Mutational analysis of a nanobody designed against ribosomal protein bL25

The target is bL25, a protein of the large ribosomal subunit in Enterobacterales, and the binder is a nanobody. All structures and binding effects described here are computed, not measured.

Target sequence: MLTINAEIRKYKGKSASRRLRFLNKIPAIIYGKFKQPLAIEVDHDVVLNNKMHGNTLIIIINGKEESIVKLKSMQYHPFKPKVTHIDFINA

Starting nanobody: QVQLQESGGGLVQAGGSLRLSCAAAGRIDSTYAMGWFRQAPGKEREFVGTMRLSDGNTYYADSVKGRFIISRDNAKNTVYLQMNSLKPEDTAVYYCAASGMFSRNEERYAYWGQGTQVTVSS

Predicted complex (target, then binder):
Amino acid sequence: MLTINAEIRKYKGKSASRRLRFLNKIPAIIYGKFKQPLAIEVDHDVVLNNKMHGNTLIIIINGKEESIVKLKSMQYHPFKPKVTHIDFINA
Amino acid sequence: QVQLQESGGGLVQAGGSLRLSCAAAGRIDSTYAMGWFRQAPGKEREFVGTMRLSDGNTYYADSVKGRFIISRDNAKNTVYLQMNSLKPEDTAVYYCAASGMFSRNEERYAYWGQGTQVTVSS
């Protein structure tokens, strides 16, 4: 089962998202079986180098919290081979 | 939706043991973590322990580690908190809670029981 490390996002919005993508991070969100959706960031290379579709995976958040999720949706840059946003949902 | 109900609270002497139960109604599956929290009078609610249902892995607050054990009956929708070597400082209302996140952070827990009182006398 694939394990991905993530960090909680402190800042949201367009400019924060562009900064993350500049740093080779992907803004993402986890929702489902907990109180509020959680905004996170993940490393782009981990996403590209791993098969995530159709699979259950573990996200470790700030090295302390864990969630079992599935890929809900993935958005791509229109002109570059880059993932721009990911939605995860509790499996 | 998940509905939780604690039971098993009561009065017990210091050094004694008590087992709390958390019965879940509705859909609980292996993607959940089941947590226990407690709140003493005049204090903030604090984390006691949590169990990831997928593999049974547990994590405990330092104040209860070695004395409290979370377990699950695989045949039932029930999680237990076995409390051993009880101290007066363990006196509190105990809550069970559920989340899709294995976490000590109460803000992650979406579903909560009503609480059960545990009183430890000296």

The site combines target loop residues Lys33, Phe34, Lys35, Asn90 and Ala91 with strand residues including Leu38, Ile61 and Lys64 to Ile68. Numbering is sequential along each chain, without an antibody scheme, and residues belong to the binder unless assigned to the target. Each trial mutates the reference, the best design so far, which stays in place unless a replacement is stated.

1. Serine 103 to valine, in CDR3, is predicted to reduce affinity sharply. The serine hydrogen-bonds to target Glu65 and rests against it, whereas the variant has no reliable pose. Valine lacks a hydroxyl, so the loss of that bond is a plausible cause.

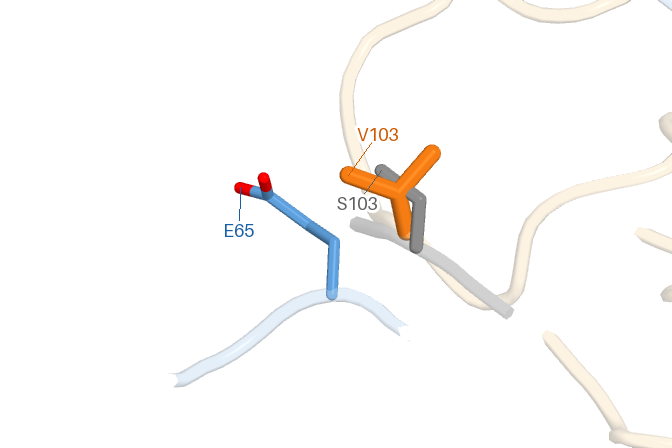
Serine 103 to valine beside target Glu65, with the old side chain gray, the new one orange and target residues blue. Dashes in these pictures mark polar contacts in a single prediction; the text follows the consensus of the predictions, so the two can differ.

2. The binder bearing aspartate 55 to asparagine, phenylalanine 102 to leucine, arginine 104 to glycine and alanine 110 to leucine is predicted to bind more tightly than the reference. Leu110 extends alanine's contact with target Phe34 to Lys33 and Lys35, and Leu102 preserves the backbone pairing with target Glu66. Positions 55 and 104 make no stable contact before or after. Arg52 gains contacts with the target's Glu66 backbone and Ile68, while Gly100 loses its bond to target Ser67. Leu110's wider packing may explain the gain, although no mutation is isolated. This variant becomes the reference.

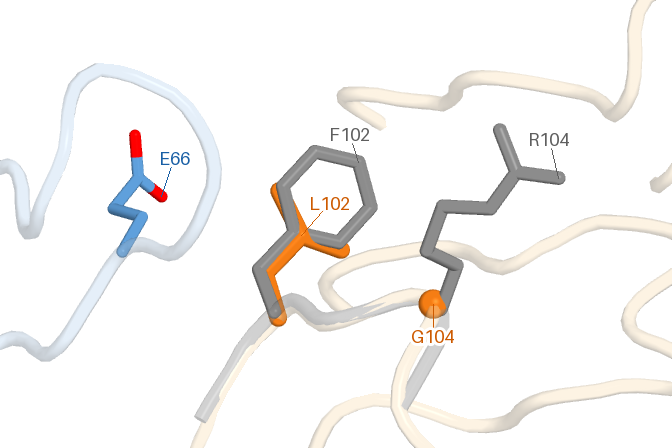
Phenylalanine 102 to leucine and arginine 104 to glycine, with target Glu66.

3. Together, aspartate 29 to threonine, serine 99 to alanine, leucine 102 to phenylalanine and asparagine 105 to glycine severely compromise predicted affinity. No dependable pose emerges. Asp29, Ser99 and Asn105 only graze the target, and phenylalanine is accommodated at 102 in the starting design, so the contacts offer no clear explanation.

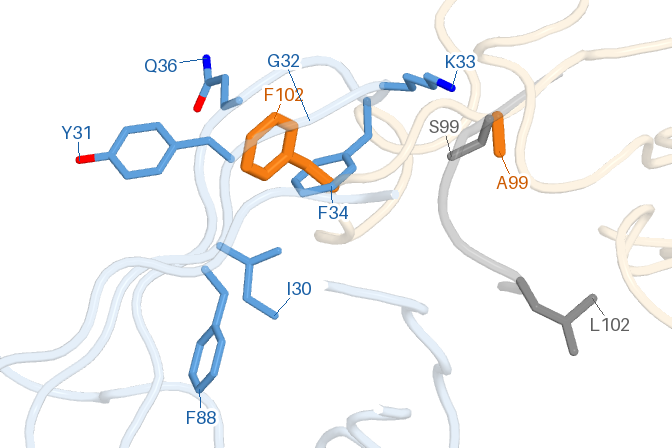
Leucine 102 to phenylalanine and serine 99 to alanine, overlaid on the reference pose near target Lys33 and Phe34.

4. For methionine 101 to arginine, binding is expected to fall steeply. The methionine lies against target Phe34, Leu38, Ile61 and Glu65, and the variant cannot be placed with confidence. This largely hydrophobic patch probably cannot accommodate a charged group, despite the nearby glutamate.

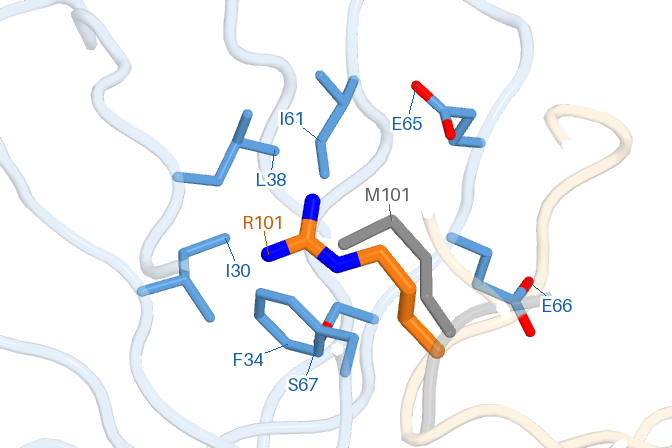
Methionine 101 to arginine, overlaid on the reference pose among target Phe34, Leu38, Ile61 and Glu65.

5. Tyrosine 59 to aspartate, methionine 101 to threonine and leucine 102 to lysine are jointly predicted to be strongly affinity-reducing. The pose becomes uncertain. Tyr59 merely brushes target Lys64, but the other sites are central. Threonine may be too short and polar for methionine's patch, although its effect is inseparable from the others.

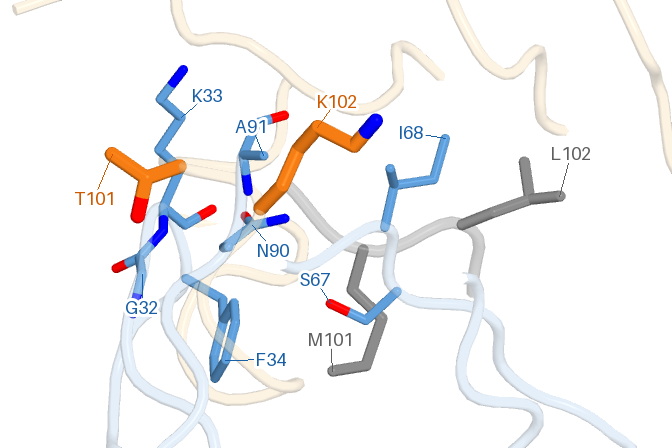
Methionine 101 to threonine and leucine 102 to lysine, overlaid on the reference pose with target Phe34, Ser67 and Ile68.

6. With glycine 100 to proline, the modelled binder engages the target less tightly than the reference does. Glycine's backbone hydrogen-bonds to target Lys33 and Asn90. Proline trades these bonds for packing on target Phe34, and Leu110 loses touch with target Lys35. Proline has no amide hydrogen and restricts the backbone, which probably explains the poor exchange.

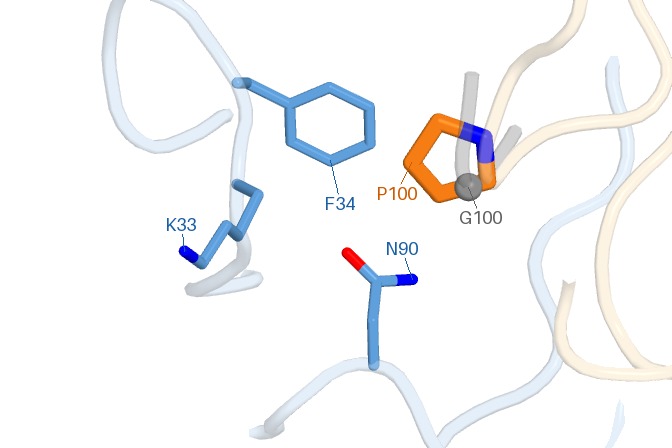
Glycine 100 to proline, with target Lys33, Phe34 and Asn90.

7. The mutations threonine 31 to isoleucine, methionine 101 to isoleucine and arginine 108 to tyrosine greatly weaken predicted binding. No credible pose remains. They remove Thr31's hydroxyl, which can bond to target Lys33, and the charge behind Arg108's salt bridge with target Glu65, while introducing branching at 101. Any of these could contribute.

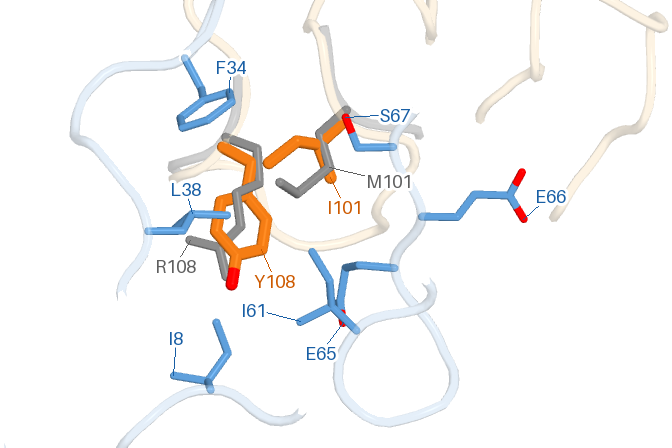
Methionine 101 to isoleucine and arginine 108 to tyrosine, with target Phe34, Leu38, Ile61 and Glu65.

8. For serine 54 to proline, serine 103 to glutamate and leucine 110 to asparagine, a large drop in binding is expected. The complex has no settled geometry. Ser54 hardly contacts target Ile68, but Glu103 would face the like charge of target Glu65, and Asn110 would put a polar group against target Phe34. Both are plausible liabilities.

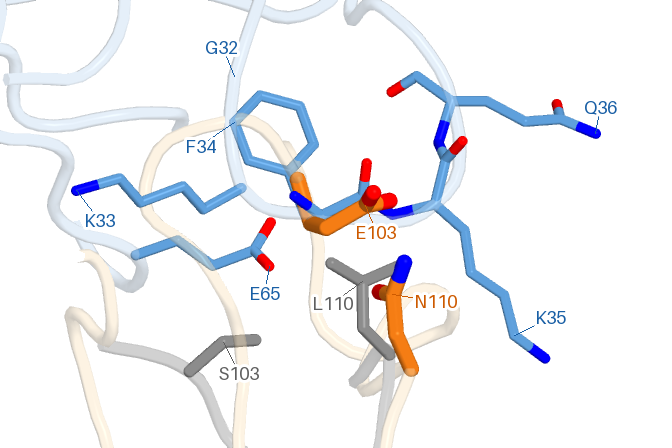
Serine 103 to glutamate and leucine 110 to asparagine, overlaid on the reference pose with target Lys33, Phe34, Lys35 and Glu65.

9. Tyrosine 32 to isoleucine, in CDR1, is predicted to be roughly affinity-neutral. Either side chain packs against target Lys33, and Thr31 gains contact with target Ile68. An aromatic ring therefore seems dispensable here. The reference keeps its tyrosine.

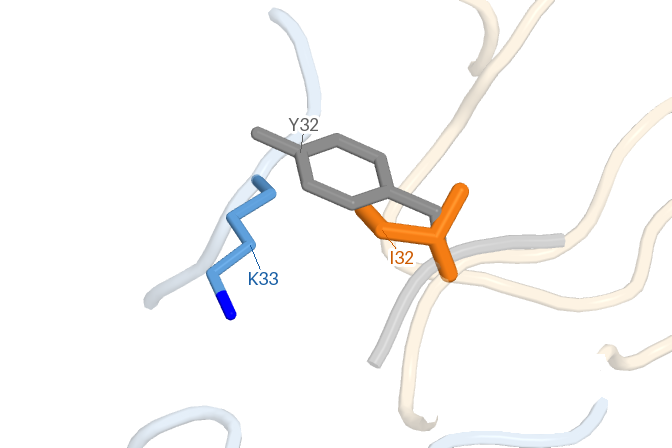
Tyrosine 32 to isoleucine beside target Lys33.

10. The binder bearing arginine 108 to isoleucine is predicted to bind far less tightly than the reference. Arginine both lies against target Leu38 and forms a salt bridge with target Glu65; the variant has no trustworthy pose. Isoleucine offers hydrophobic surface without arginine's reach or charge, suggesting that these matter.

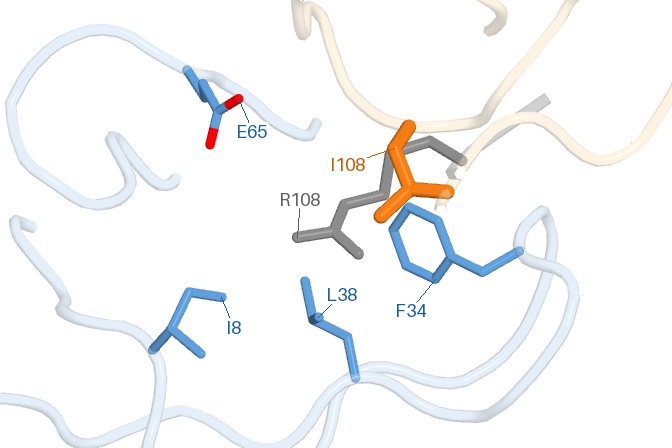
Arginine 108 to isoleucine, with target Phe34, Leu38 and Glu65.

11. Combining tyrosine 32 to aspartate, serine 99 to tyrosine, leucine 102 to arginine and leucine 110 to tyrosine badly compromises computed affinity. The binder's placement is unresolved. Charges replace the residues packing on target Lys33 and Glu66, while two larger rings may crowd the target loop around Phe34. The individual effects remain unknown.

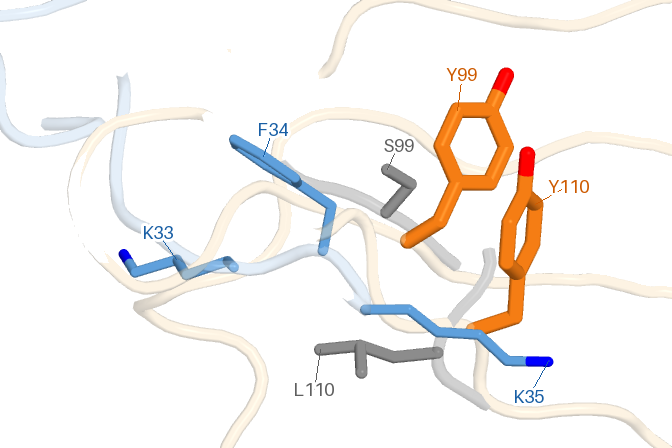
Leucine 110 to tyrosine and serine 99 to tyrosine, overlaid on the reference pose with target Lys33, Phe34 and Lys35.

12. For tyrosine 59 to lysine, in CDR2, binding is expected to rise. Where tyrosine only skims target Lys64, lysine hydrogen-bonds to that residue's backbone. Its flexible chain presumably brings the amino group to the carbonyl oxygen while avoiding the like-charged side chain. This variant becomes the reference.

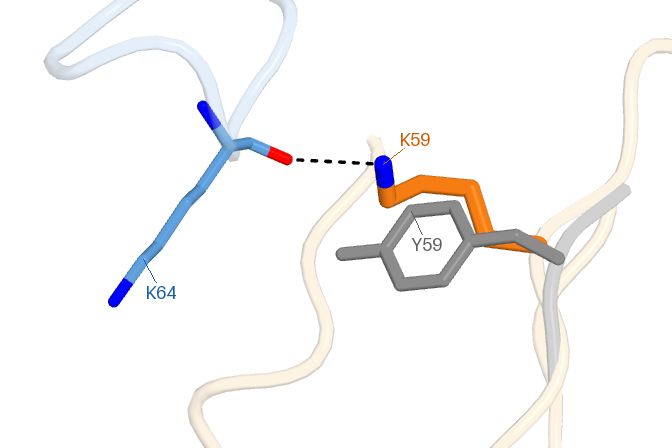
Tyrosine 59 to lysine beside target Lys64.

13. Threonine 31 to tryptophan, arginine 52 to tryptophan, lysine 59 to glutamate and methionine 101 to leucine are together predicted to lower affinity greatly. No convincing pose is found. The replaced residues bond to target Lys33, Glu66 and Lys64 and fill the patch by target Phe34. With so much altered, no single cause can be assigned.

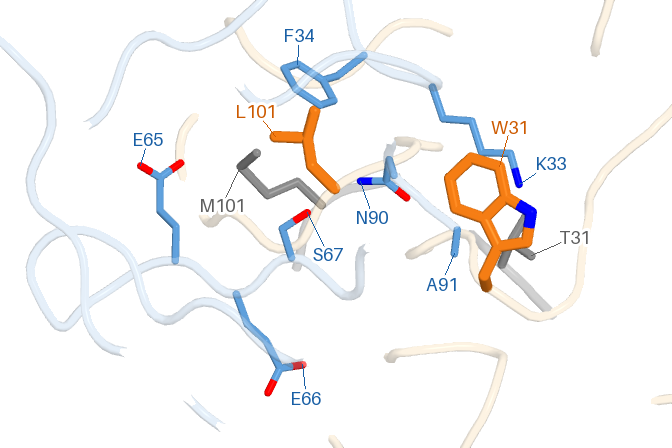
Threonine 31 to tryptophan and methionine 101 to leucine, overlaid on the reference pose with target Lys33, Phe34, Glu65 and Ala91.

14. With tyrosine 32 to tryptophan, arginine 52 to serine and serine 54 to glycine, the modelled binder holds the target more tightly than the reference does. Trp32 packs on target Lys33, which tyrosine only grazes in the reference. Ser52 gives up arginine's salt bridge and hydrogen bond with target Glu66 and, like Gly54, scarcely touches target Ile68. Asn55 and Asn57 now hydrogen-bond to that glutamate, and Thr31 gains a backbone hydrogen bond with target Asn90. Smaller CDR2 residues may let the asparagines approach, although credit belongs to the set. This variant becomes the reference.

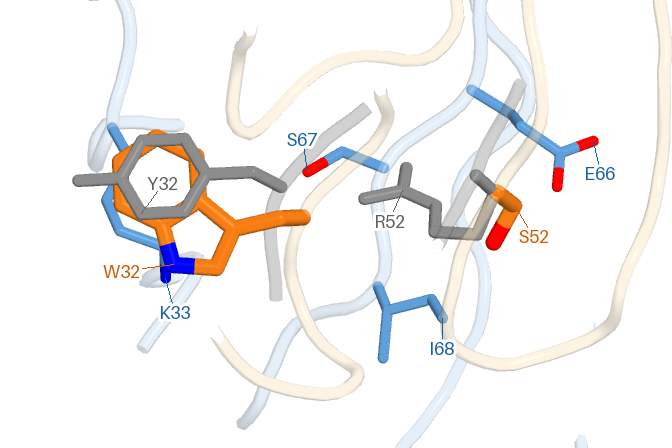
Arginine 52 to serine and tyrosine 32 to tryptophan, with target Lys33, Glu66 and Ile68.

15. The mutations tryptophan 32 to tyrosine, glycine 54 to serine, leucine 102 to arginine and arginine 108 to tyrosine heavily compromise predicted affinity. Tyr32 still packs on target Lys33, and Ser54 remains peripheral. Tyr108 retains contact with target Leu38 but loses the salt bridge to target Glu65. Arg102 takes over that bridge, but forfeits backbone pairing with target Glu66 and approaches the positive target Lys64. The bonds newly formed by Thr31, Asn55 and Asn57 also disappear. Gains elsewhere, including a salt bridge from Asp29 to target Lys33, apparently cannot compensate.

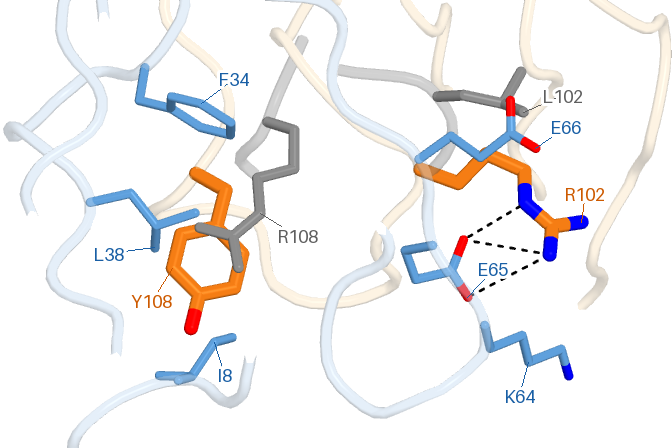
Arginine 108 to tyrosine and leucine 102 to arginine, with target Leu38, Lys64, Glu65 and Glu66.

16. For threonine 31 to isoleucine, leucine 102 to arginine and arginine 108 to tyrosine, binding is expected to fall sharply. The pose is unreliable. The CDR3 pair recurs from trial 15 and may disturb the same target strand, while Ile31 lacks threonine's hydroxyl for bonding to target Lys33.

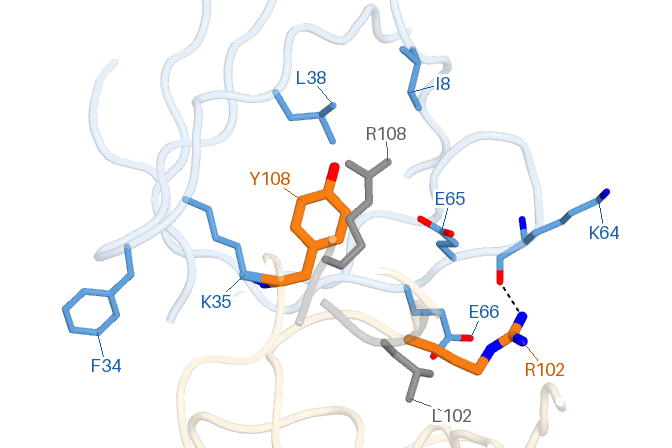
Arginine 108 to tyrosine and leucine 102 to arginine, with target Phe34, Leu38, Lys64, Glu65 and Glu66.

17. Asparagine 57 to proline, lysine 59 to serine and arginine 108 to glycine are jointly predicted to be strongly affinity-reducing. No firm pose results. The original side chains bond to target Glu66, Lys64 and Glu65, respectively, so the variant probably loses its polar hold along this strand.

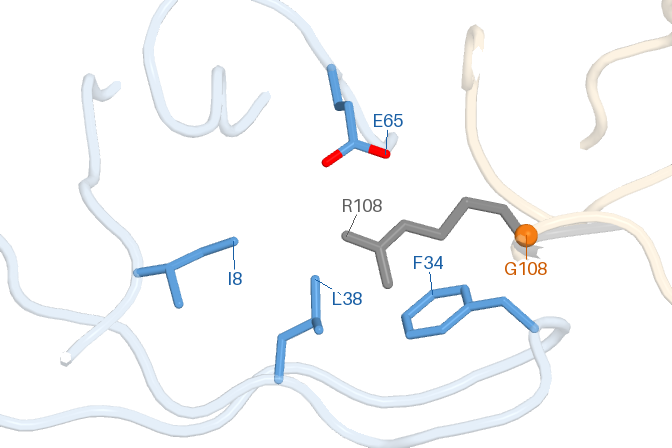
Arginine 108 to glycine, overlaid on the reference pose with target Phe34, Leu38 and Glu65.

The best design is that of trial 14, which also carries the mutations of trials 2 and 12. Its interface is modelled with confidence, and its predicted binding is far better than that of the starting nanobody.

Final sequence: QVQLQESGGGLVQAGGSLRLSCAAAGRIDSTWAMGWFRQAPGKEREFVGTMSLGNGNTKYADSVKGRFIISRDNAKNTVYLQMNSLKPEDTAVYYCAASGMLSGNEERYLYWGQGTQVTVSS

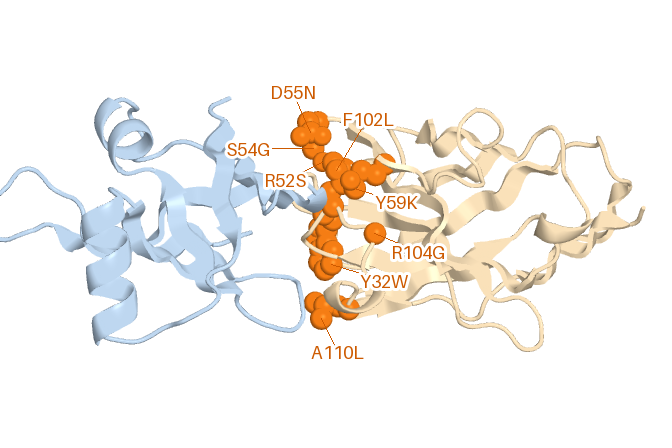
The final complex, with the target pale blue, the binder pale orange and side chains that differ from the start as orange spheres.

The predictions favor a CDR3 that bridges the target's loops and strand. They call for glycine at 100, bonding through its backbone to target Lys33, Ser67 and Asn90, and a flexible hydrophobic methionine at 101 against target Phe34 and Ile61. Target Glu65 is best served by a small hydroxyl at 103 and a long positive side chain at 108. Nonpolar leucines suit 102, which pairs with the target Glu66 backbone, and 110, which covers target Lys33 to Lys35.

Around this core, the predictions favor lysine at 59 for the target Lys64 backbone. With less isolated evidence, they also favor small residues at 52 and 54, asparagines at 55 and 57 for target Glu66, and threonine at 31 with a packing residue at 32 for target Lys33. They disfavor proline at 100, arginine at 101, valine at 103 and isoleucine at 108. Positive charge at 102 is also suspect, although it appears only alongside other mutations.